The target was a tetratricopeptide repeat protein from a Gammaproteobacteria bacterium.

Target sequence: MKRILYLPILVLVASCTSAPQRGLPPVVDGSGKVVVPAGEPSGPAPVPEGRVEVAPQAPTGGAVVALLERADSHRQAGDIDAEAATIERALRIDPRNAALWQRLATARLAQGQPQQAEQLALKSNALSGGDIRLQAANWRLVARARWSLNDSAGARAAEQKARSLAGRI

Starting binder sequence: SDDERRAQIEFLISFIRMLLERLRRMIMRMRERRRRGEEGDSEEAEEEERRAEANIARAIRLIIRYLRRLIRLL

Computed backbone of the complex, before any changes:
């Protein structure tokens, strides 16, 4: 029963995106409102809501923070799948953020996917930039994943690495 | 070895406890929605109910899987 549902859906999604367009399609946002496409980029000011504007800087930090607040709300509700999906959206905005990869690893472990959780925690370590506190937490995640995989020796080795790093804080 | 078995048992107890707490939250949220009557006739409300039931069933199966491992070690 499960296989039948997954296979068709997966294939359908992968097939539908085979038509690359060079230009931009006209954007119709949920209400049929057409925004000016950018054959040429012009200052598009689509959305006015009372007050305008934000500082014209890189806005990615605010968007990631908002997504993390939503992910926290899903976690408090016990909806780990929605939490993970929200973290994945944040990773599309900031893919080199080691803390986001660690959050996803934690969610994967709670979803019962310890092999993926281990891989994601190691990726977070590779992006950690020498953050010893983050690295120690990631090694504890690796240990929990390895316990779940019945790899007792690997789990103890990861715990030992986490303790060694924690002692350097 | 006994130390490794003990550590695995401690991990499984802690992990199962975490899964049970998630399950409890999902059930309480579903009951709260039903008590408020937010499950009106809308198609969106019915889909959310089915998704919540599926998530609960999956959590129960995961808990059972880890609980069987714990029992095997005892």
């Amino acid at each position: 029963m499960k296989r039948i549902l997954y296979l068709p859906i997966l294939v359908l999604v992968a097939s539908c995106t085979s038509a690359p367009q060079r230009g931009l399609p006209p954007v119709v946002d949920g209400s049929g409102k057409v925004v000016v496409p950018a054959g040429e980029p012009s200052g598009p000011a689509p959305v006015p809501e009372g007050r305008v504007e934000v500082a014209p800087q890189a806005p990615t930090g605010g968007a990631v923070v908002a997504l993390l607040e939503r992910a926290d709300s899903h976690r408090q509700a016990g909806d780990i799948d929605a939490e993970a999906a929200t973290i994945e959206r944040a990773l599309r905005i900031d893919p080199r953020n080691a803390a986001l990869w660690q959050r996803l690893a934690t969610a994967r472990l709670a979803q019962g996917q310890p092999q993926q959780a281990e891989q994601l925690a190691l990726k977070s370590n590779a992006l950690s930039g020498g953050d010893i506190r983050l690295q120690a937490a990631n090694w504890r995640l690796v240990a929990r994943a390895r316990w779940s995989l019945n790899d007792s020796a690997g789990a103890r080795a990861a715990e030992q690495k986490a303790r060694s790093l924690a002692g350097r804080i | 070895s006994d130390d490794e078995r003990r550590a695995q048992i401690e991990f499984l107890i802690s992990f199962i406890r975490m899964l049970l707490e998630r399950l409890r939250r999902m059930i309480m949220r579903m009951r709260e929605r039903r008590r408020r009557g937010e499950e009106g006739d809308s198609e969106e409300a019915e889909e959310e109910e089915r998704r919540a039931e599926a998530n609960i069933a999956r959590a129960i199966r995961l808990i059972i899987r880890y609980l069987r491992r714990l029992i095997r070690l005892l």

All structures were generated by modelling, and all effects on binding were predicted from them rather than measured.

## Design 1: M18I, Y66L

Next to the starting sequence, the M18I/Y66L variant was predicted to bind far worse. In the parent, M18 (helix 1) packed against target A110, and Y66 (helix 2) hydrogen-bonded to target S148. Leucine cannot form that side-chain bond, but the variant could not be placed reliably, leaving the cause uncertain.

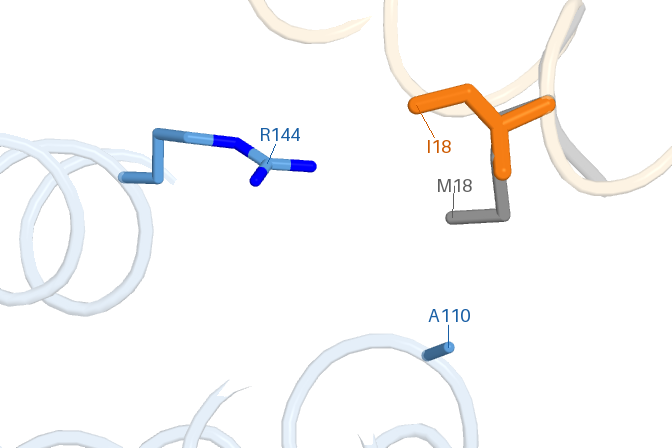
M18I on the parent pose near target A110 and R144, with the old side chain gray, the new one orange and target residues blue. Throughout, dashed lines are the polar contacts of just the one model drawn; a bond that most other predictions lack is treated as absent in the text.

## Design 2: F11M, R25L

F11M and R25L severely undermined the modelled interaction. Both lay in helix 1, where F11 had rested against target R144, W147 and S148, and R25 against target A77. No dependable pose emerged, although methionine may have been a poor replacement for a flat aromatic ring.

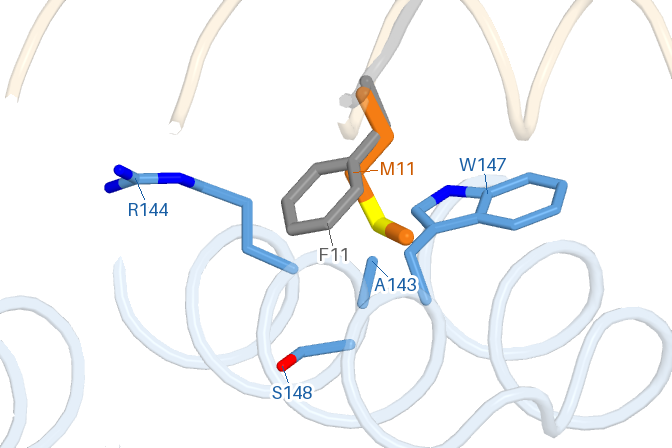
F11M on the parent pose, with target R144, W147 and S148.

## Design 3: M18Q, R22K

The M18Q/R22K variant lost much of its predicted affinity. Glutamine introduced a polar amide where M18 had met target A110, while lysine retained the charge but not the guanidinium of R22, which had contacted target I80. With the binding mode unresolved, neither helix 1 substitution could be singled out.

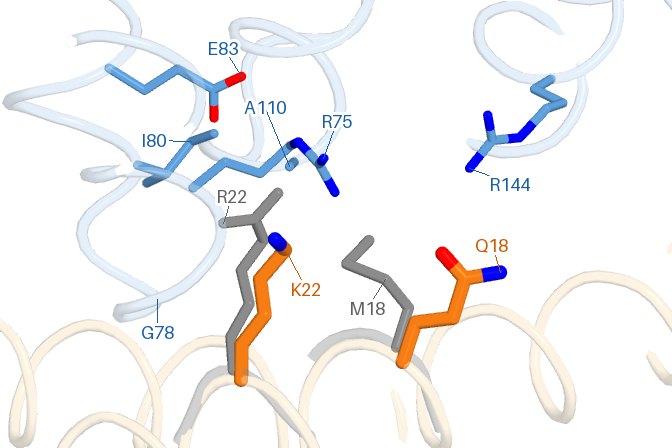
M18Q and R22K on the parent pose, with target I80, E83 and A110.

## Design 4: R58H, R69Q

Modelling suggested that R58H and R69Q greatly loosened binding. In helix 2, R58 had formed a salt bridge with target D81, and R69 had hydrogen-bonded to target N150 and the backbone of target W147 and S148. The shorter, largely neutral replacements probably could not reproduce these bonds, and no convincing pose was obtained.

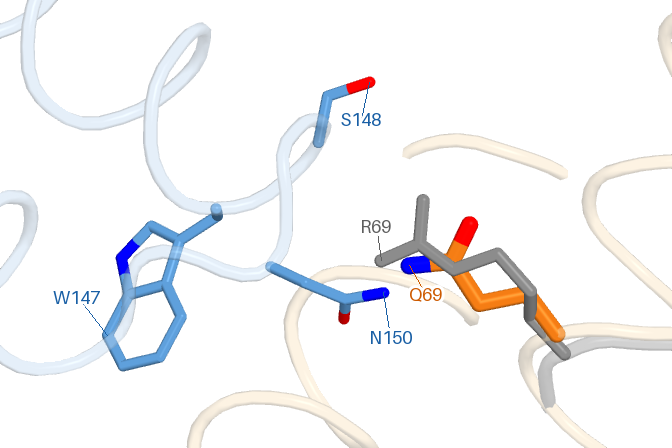
R69Q on the parent pose, with target W147, S148 and N150.

## Design 5: A7W, Y66K

Compared with the parent sequence, the A7W/Y66K variant was expected to bind much more weakly. A7 (helix 1) had sat against target W147, where tryptophan may have been too bulky, and Y66K removed the hydroxyl that bonded to target S148. The model gave no trustworthy placement to test either explanation.

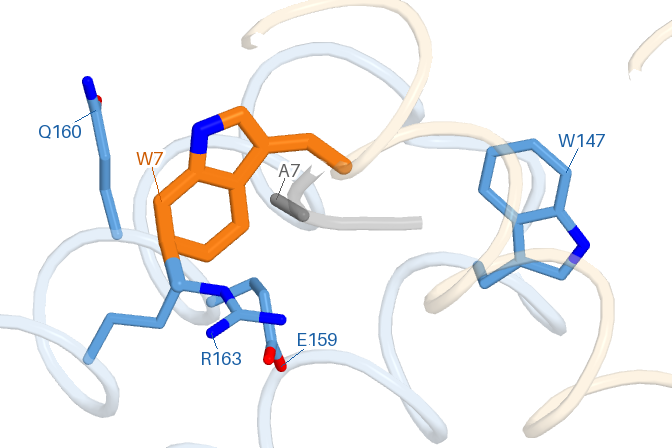
A7W, with target W147, E159, Q160 and R163.

## Design 6: R29Y, L62I

With R29Y and L62I, the predicted interaction was strongly impaired. Y29 (helix 1) kept the contact with target A77 and added Q76, while I62 (helix 2) moved from target G112 to Q111. The pose shifted and binder M18 left target A110, suggesting that the new side chains disturbed the wider fit.

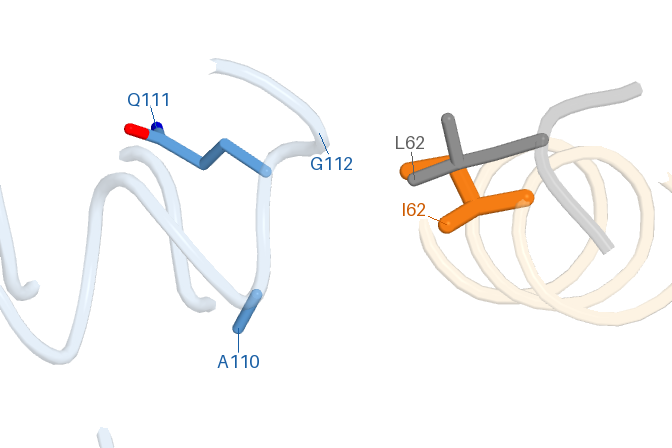
L62I, with target A110, Q111 and G112.

## Design 7: R24A, M26A

The R24A/M26A variant gained predicted affinity. Position 24 (helix 1) made no persistent target contact before or after. Like M26, A26 packed against the target loop residue G78, but it also formed a backbone-to-backbone hydrogen bond with target A77.

In the shifted pose, binder R22 gained packing against target R75 and A110, and binder R25 bonded to the backbone of target Q76. The smaller side chain at 26 may have allowed a closer approach, although its effect was not isolated. This variant became the parent sequence.

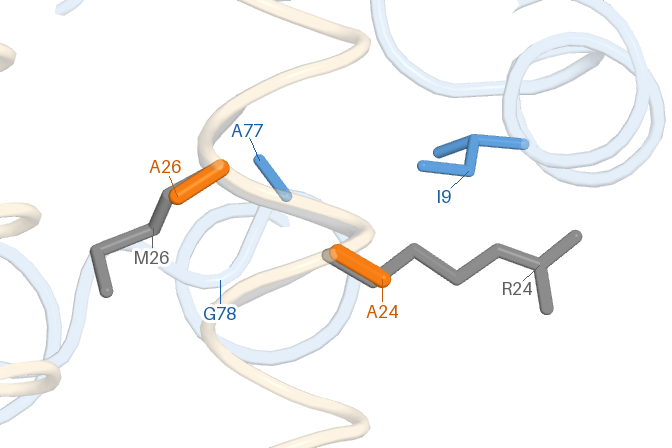
R24A and M26A, with the parent binder laid onto the new pose, and target A77 and G78.

## Design 8: Y66I, R69Y

The modelled complex indicated that Y66I and R69Y left binding about the same. The parent's hydrogen bonds from these positions to target W147, S148 and N150 gave way to a different pose, in which both residues packed against target W147 and Y69 bonded to target R156. These contacts apparently compensated, but the parent sequence was retained.

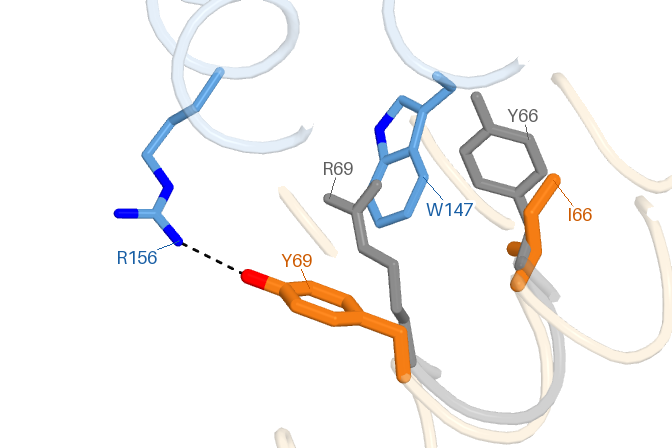
Y66I and R69Y, with the parent binder laid onto the new pose, and target W147 and R156.

## Design 9: R51H, R69I

Relative to the parent sequence, the R51H/R69I variant was computed to bind far worse. R51 (helix 2) had no lasting target contact, whereas R69 bonded to target W147, S148 and N150. Isoleucine, unlike tyrosine, offers no side-chain hydrogen bond, making R69I the likelier cause, though the pose remained undetermined.

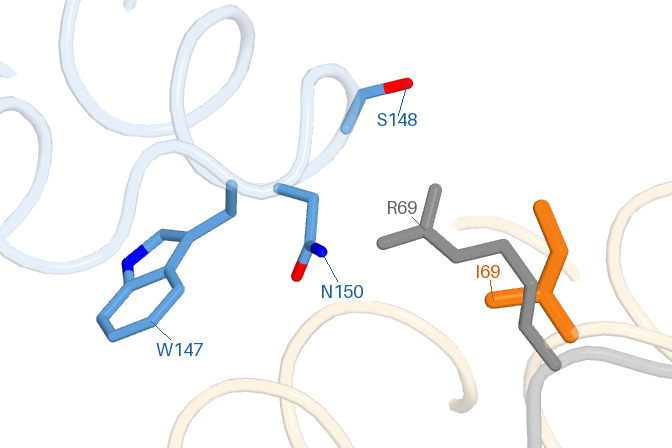
R69I, with target W147, S148 and N150.

## Design 10: F15M, R29T

F15M and R29T reinforced the predicted interaction. In helix 1, F15 had packed against target L109, whereas M15 only grazed target L109 and R144. T29 preserved the packing against target A77 and added a hydrogen bond to its backbone, a role suited to a short hydroxyl-bearing side chain.

As the pose shifted, binder R51 formed a salt bridge and N55 a hydrogen bond with target D79, and binder R58 packed against target Q111. These gains seemingly outweighed the loss of binder Q8's bond to target N150 and of contacts from binder R22 and R25 to target R75. Both substitutions were carried into the new parent sequence.

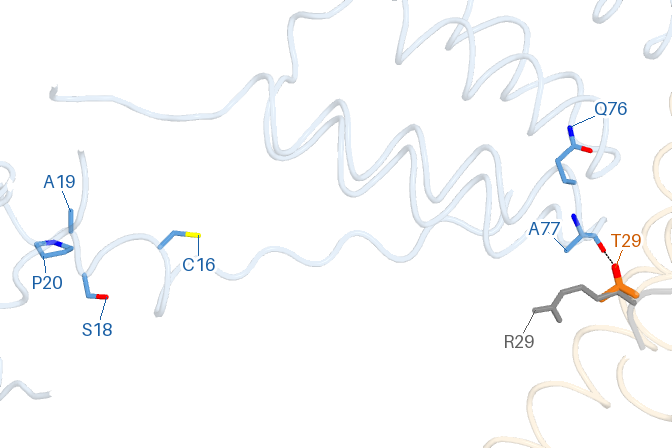
R29T, with target residues including Q76 and A77.

## Design 11: L19I, R25V

The L19I/R25V variant lost predicted affinity. In helix 1, L19 had brushed target A110, but I19 made no consistent contact. V25 met target A77 and G78, where R25 had met Q76. The pose moved and binder R58 left target Q111, so the β-branched residues may have seated the binder less well.

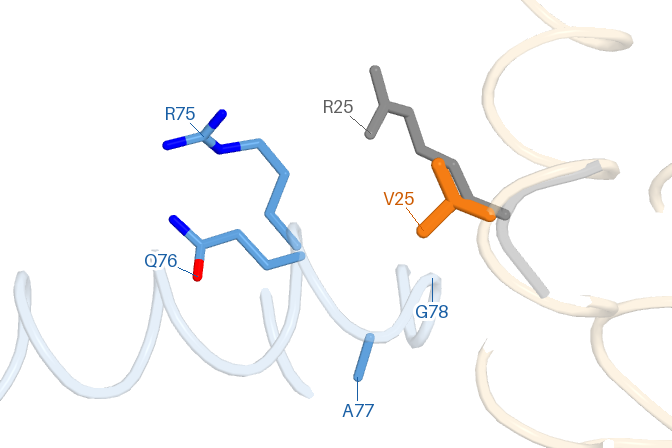
R25V, with the parent binder laid onto the new pose, and target Q76, A77 and G78.

## Design 12: F11N, L19H

According to the model, F11N and L19H weakened binding greatly. H19 packed against target A110, which L19 had only skimmed. However, N11 retained only target W147 of the three partners of F11, and binder Q8 lost its hydrogen bond to target S152. A small polar amide probably covered this surface poorly.

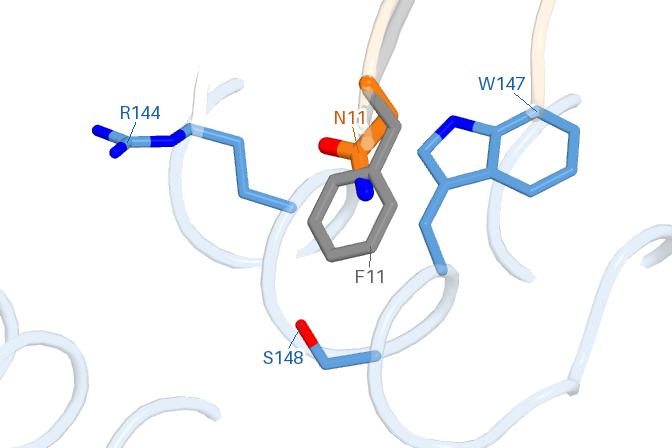
F11N, with the parent binder laid onto the new pose, and target R144, W147 and S148.

## Design 13: S1D, F11N

Against the parent sequence, the S1D/F11N variant was predicted to bind worse. The terminal D1 lightly touched target R156, whereas S1 had no stable contact. N11 kept target R144 and W147 but lost S148. Binder E4 gained a salt bridge to target R156 and M15 packed against target L109, evidently too little to offset the missing ring and the broken salt bridge from binder R51 to target D79.

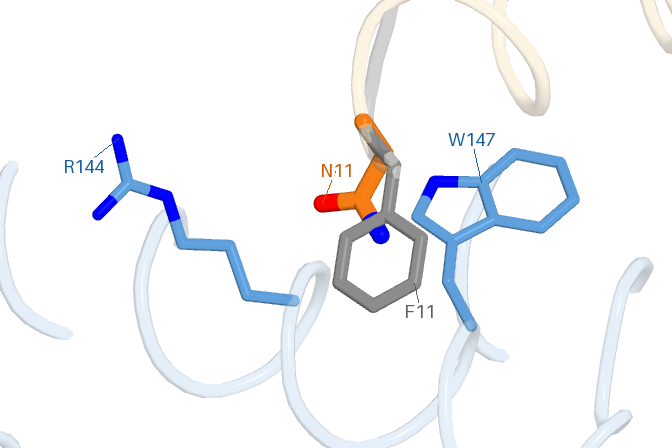
F11N, with the parent binder laid onto the new pose, and target R144 and W147.

## Design 14: R22I, R65K

R22I and R65K substantially undermined the computed interaction. R22 had formed a salt bridge with target E83 and packed against target A110, while R65 (helix 2) had no regular partner. In a different pose, I22 met target G61 and V65, and K65 paired with target D72. Losing the E83 salt bridge may have released the binder from its site.

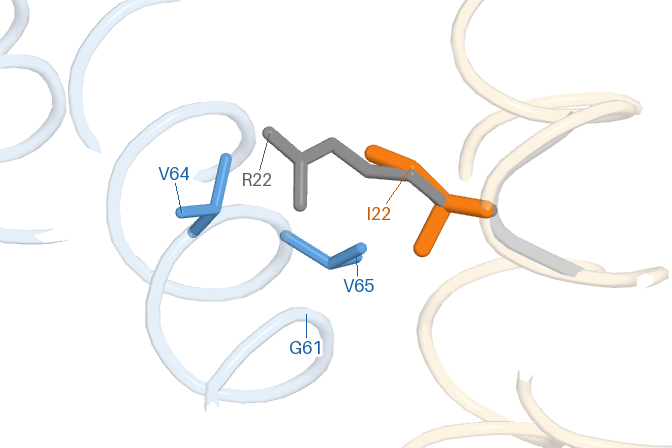
R22I, with the parent binder laid onto the new pose, and target G61, V64 and V65.

## Design 15: D3E, R31I

The D3E/R31I variant roughly kept its predicted affinity. In helix 1, the longer E3 formed a salt bridge with target R156, which D3 had scarcely reached, while position 31 stayed without a steady contact. The pose shifted, and binder R51 and N55 lost target D79, with N55 bonding instead to the target G78 backbone. Gains and losses apparently cancelled, and the parent sequence was kept.

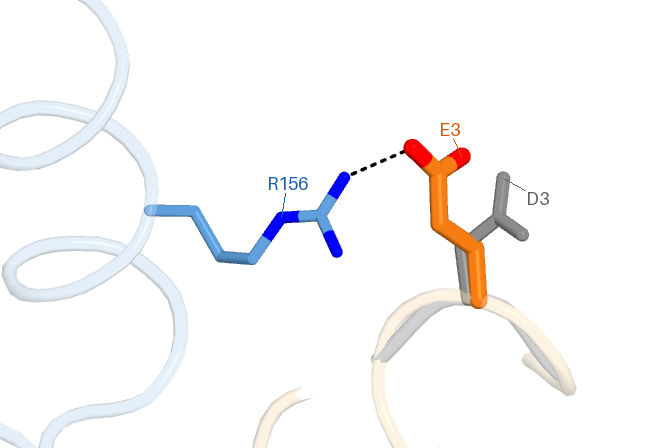
D3E, with the parent binder laid onto the new pose, and target R156.

## Design 16: Q8K, F11N

The model suggested that Q8K and F11N loosened binding. K8 (helix 1) still packed against target W147 but lacked the bond Q8 had made to target S152, and N11 lost target R144 and S148. Binder M15 gained packing against target L109, but binder R25 approached the like-charged target R75. All three F11N variants fared worse, implicating that substitution, although it was never tested alone.

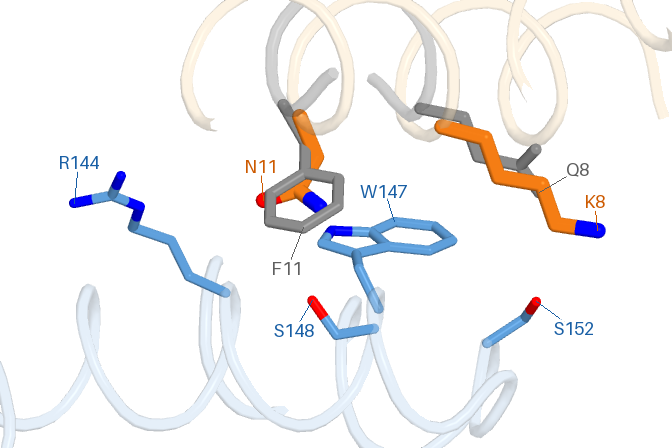
Q8K and F11N, with target R144, W147, S148 and S152.

## Final sequence and interface preferences

Design 10, carrying F15M, R24A, M26A and R29T, was the best overall. It had a confidently modelled interface and was predicted to bind far better than the starting sequence.

Final binder sequence: SDDERRAQIEFLISMIRMLLERLARAIMTMRERRRRGEEGDSEEAEEEERRAEANIARAIRLIIRYLRRLIRLL

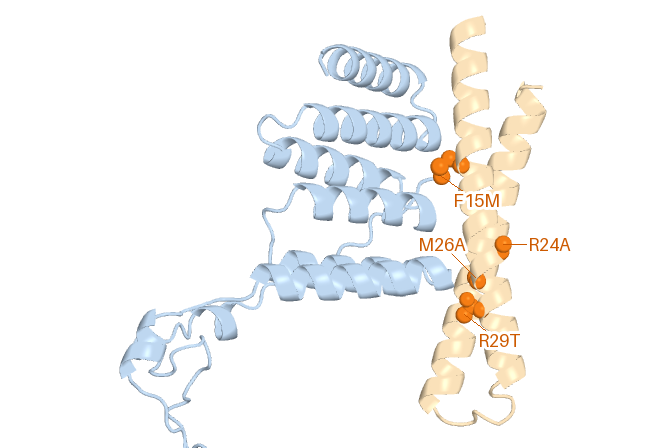
The final complex, with the target pale blue, the binder pale orange and the substituted side chains as orange spheres.

Because substitutions came in pairs, preferences at individual positions remained inferences. Around target W147, the predictions favored a small residue at binder position 7, an aromatic ring at 11, and hydrogen bonding from binder E4 and Q8 to target S152. Binder Y66 and R69 supplied further bonds to target W147, S148 and N150, and the only tolerated replacement, Y66I with R69Y, involved a different pose.

Centrally, the predictions favored nonpolar packing by binder M18 and L62 against target A110 and G112. Beside target A77 and G78, they favored compact residues, alanine at binder position 26 and threonine at 29, with R25 retained against target Q76. The target's acidic residues E83, D79 and D81 were matched by binder R22, R51 and R58, respectively, with binder N55 also bonding to D79.

The predictions argued against bulky rings at binder positions 7 and 29, replacing F11, removing the charge at 22 or 58, and trading contacts with target D79 for salt bridges to target R156, which brought no net gain.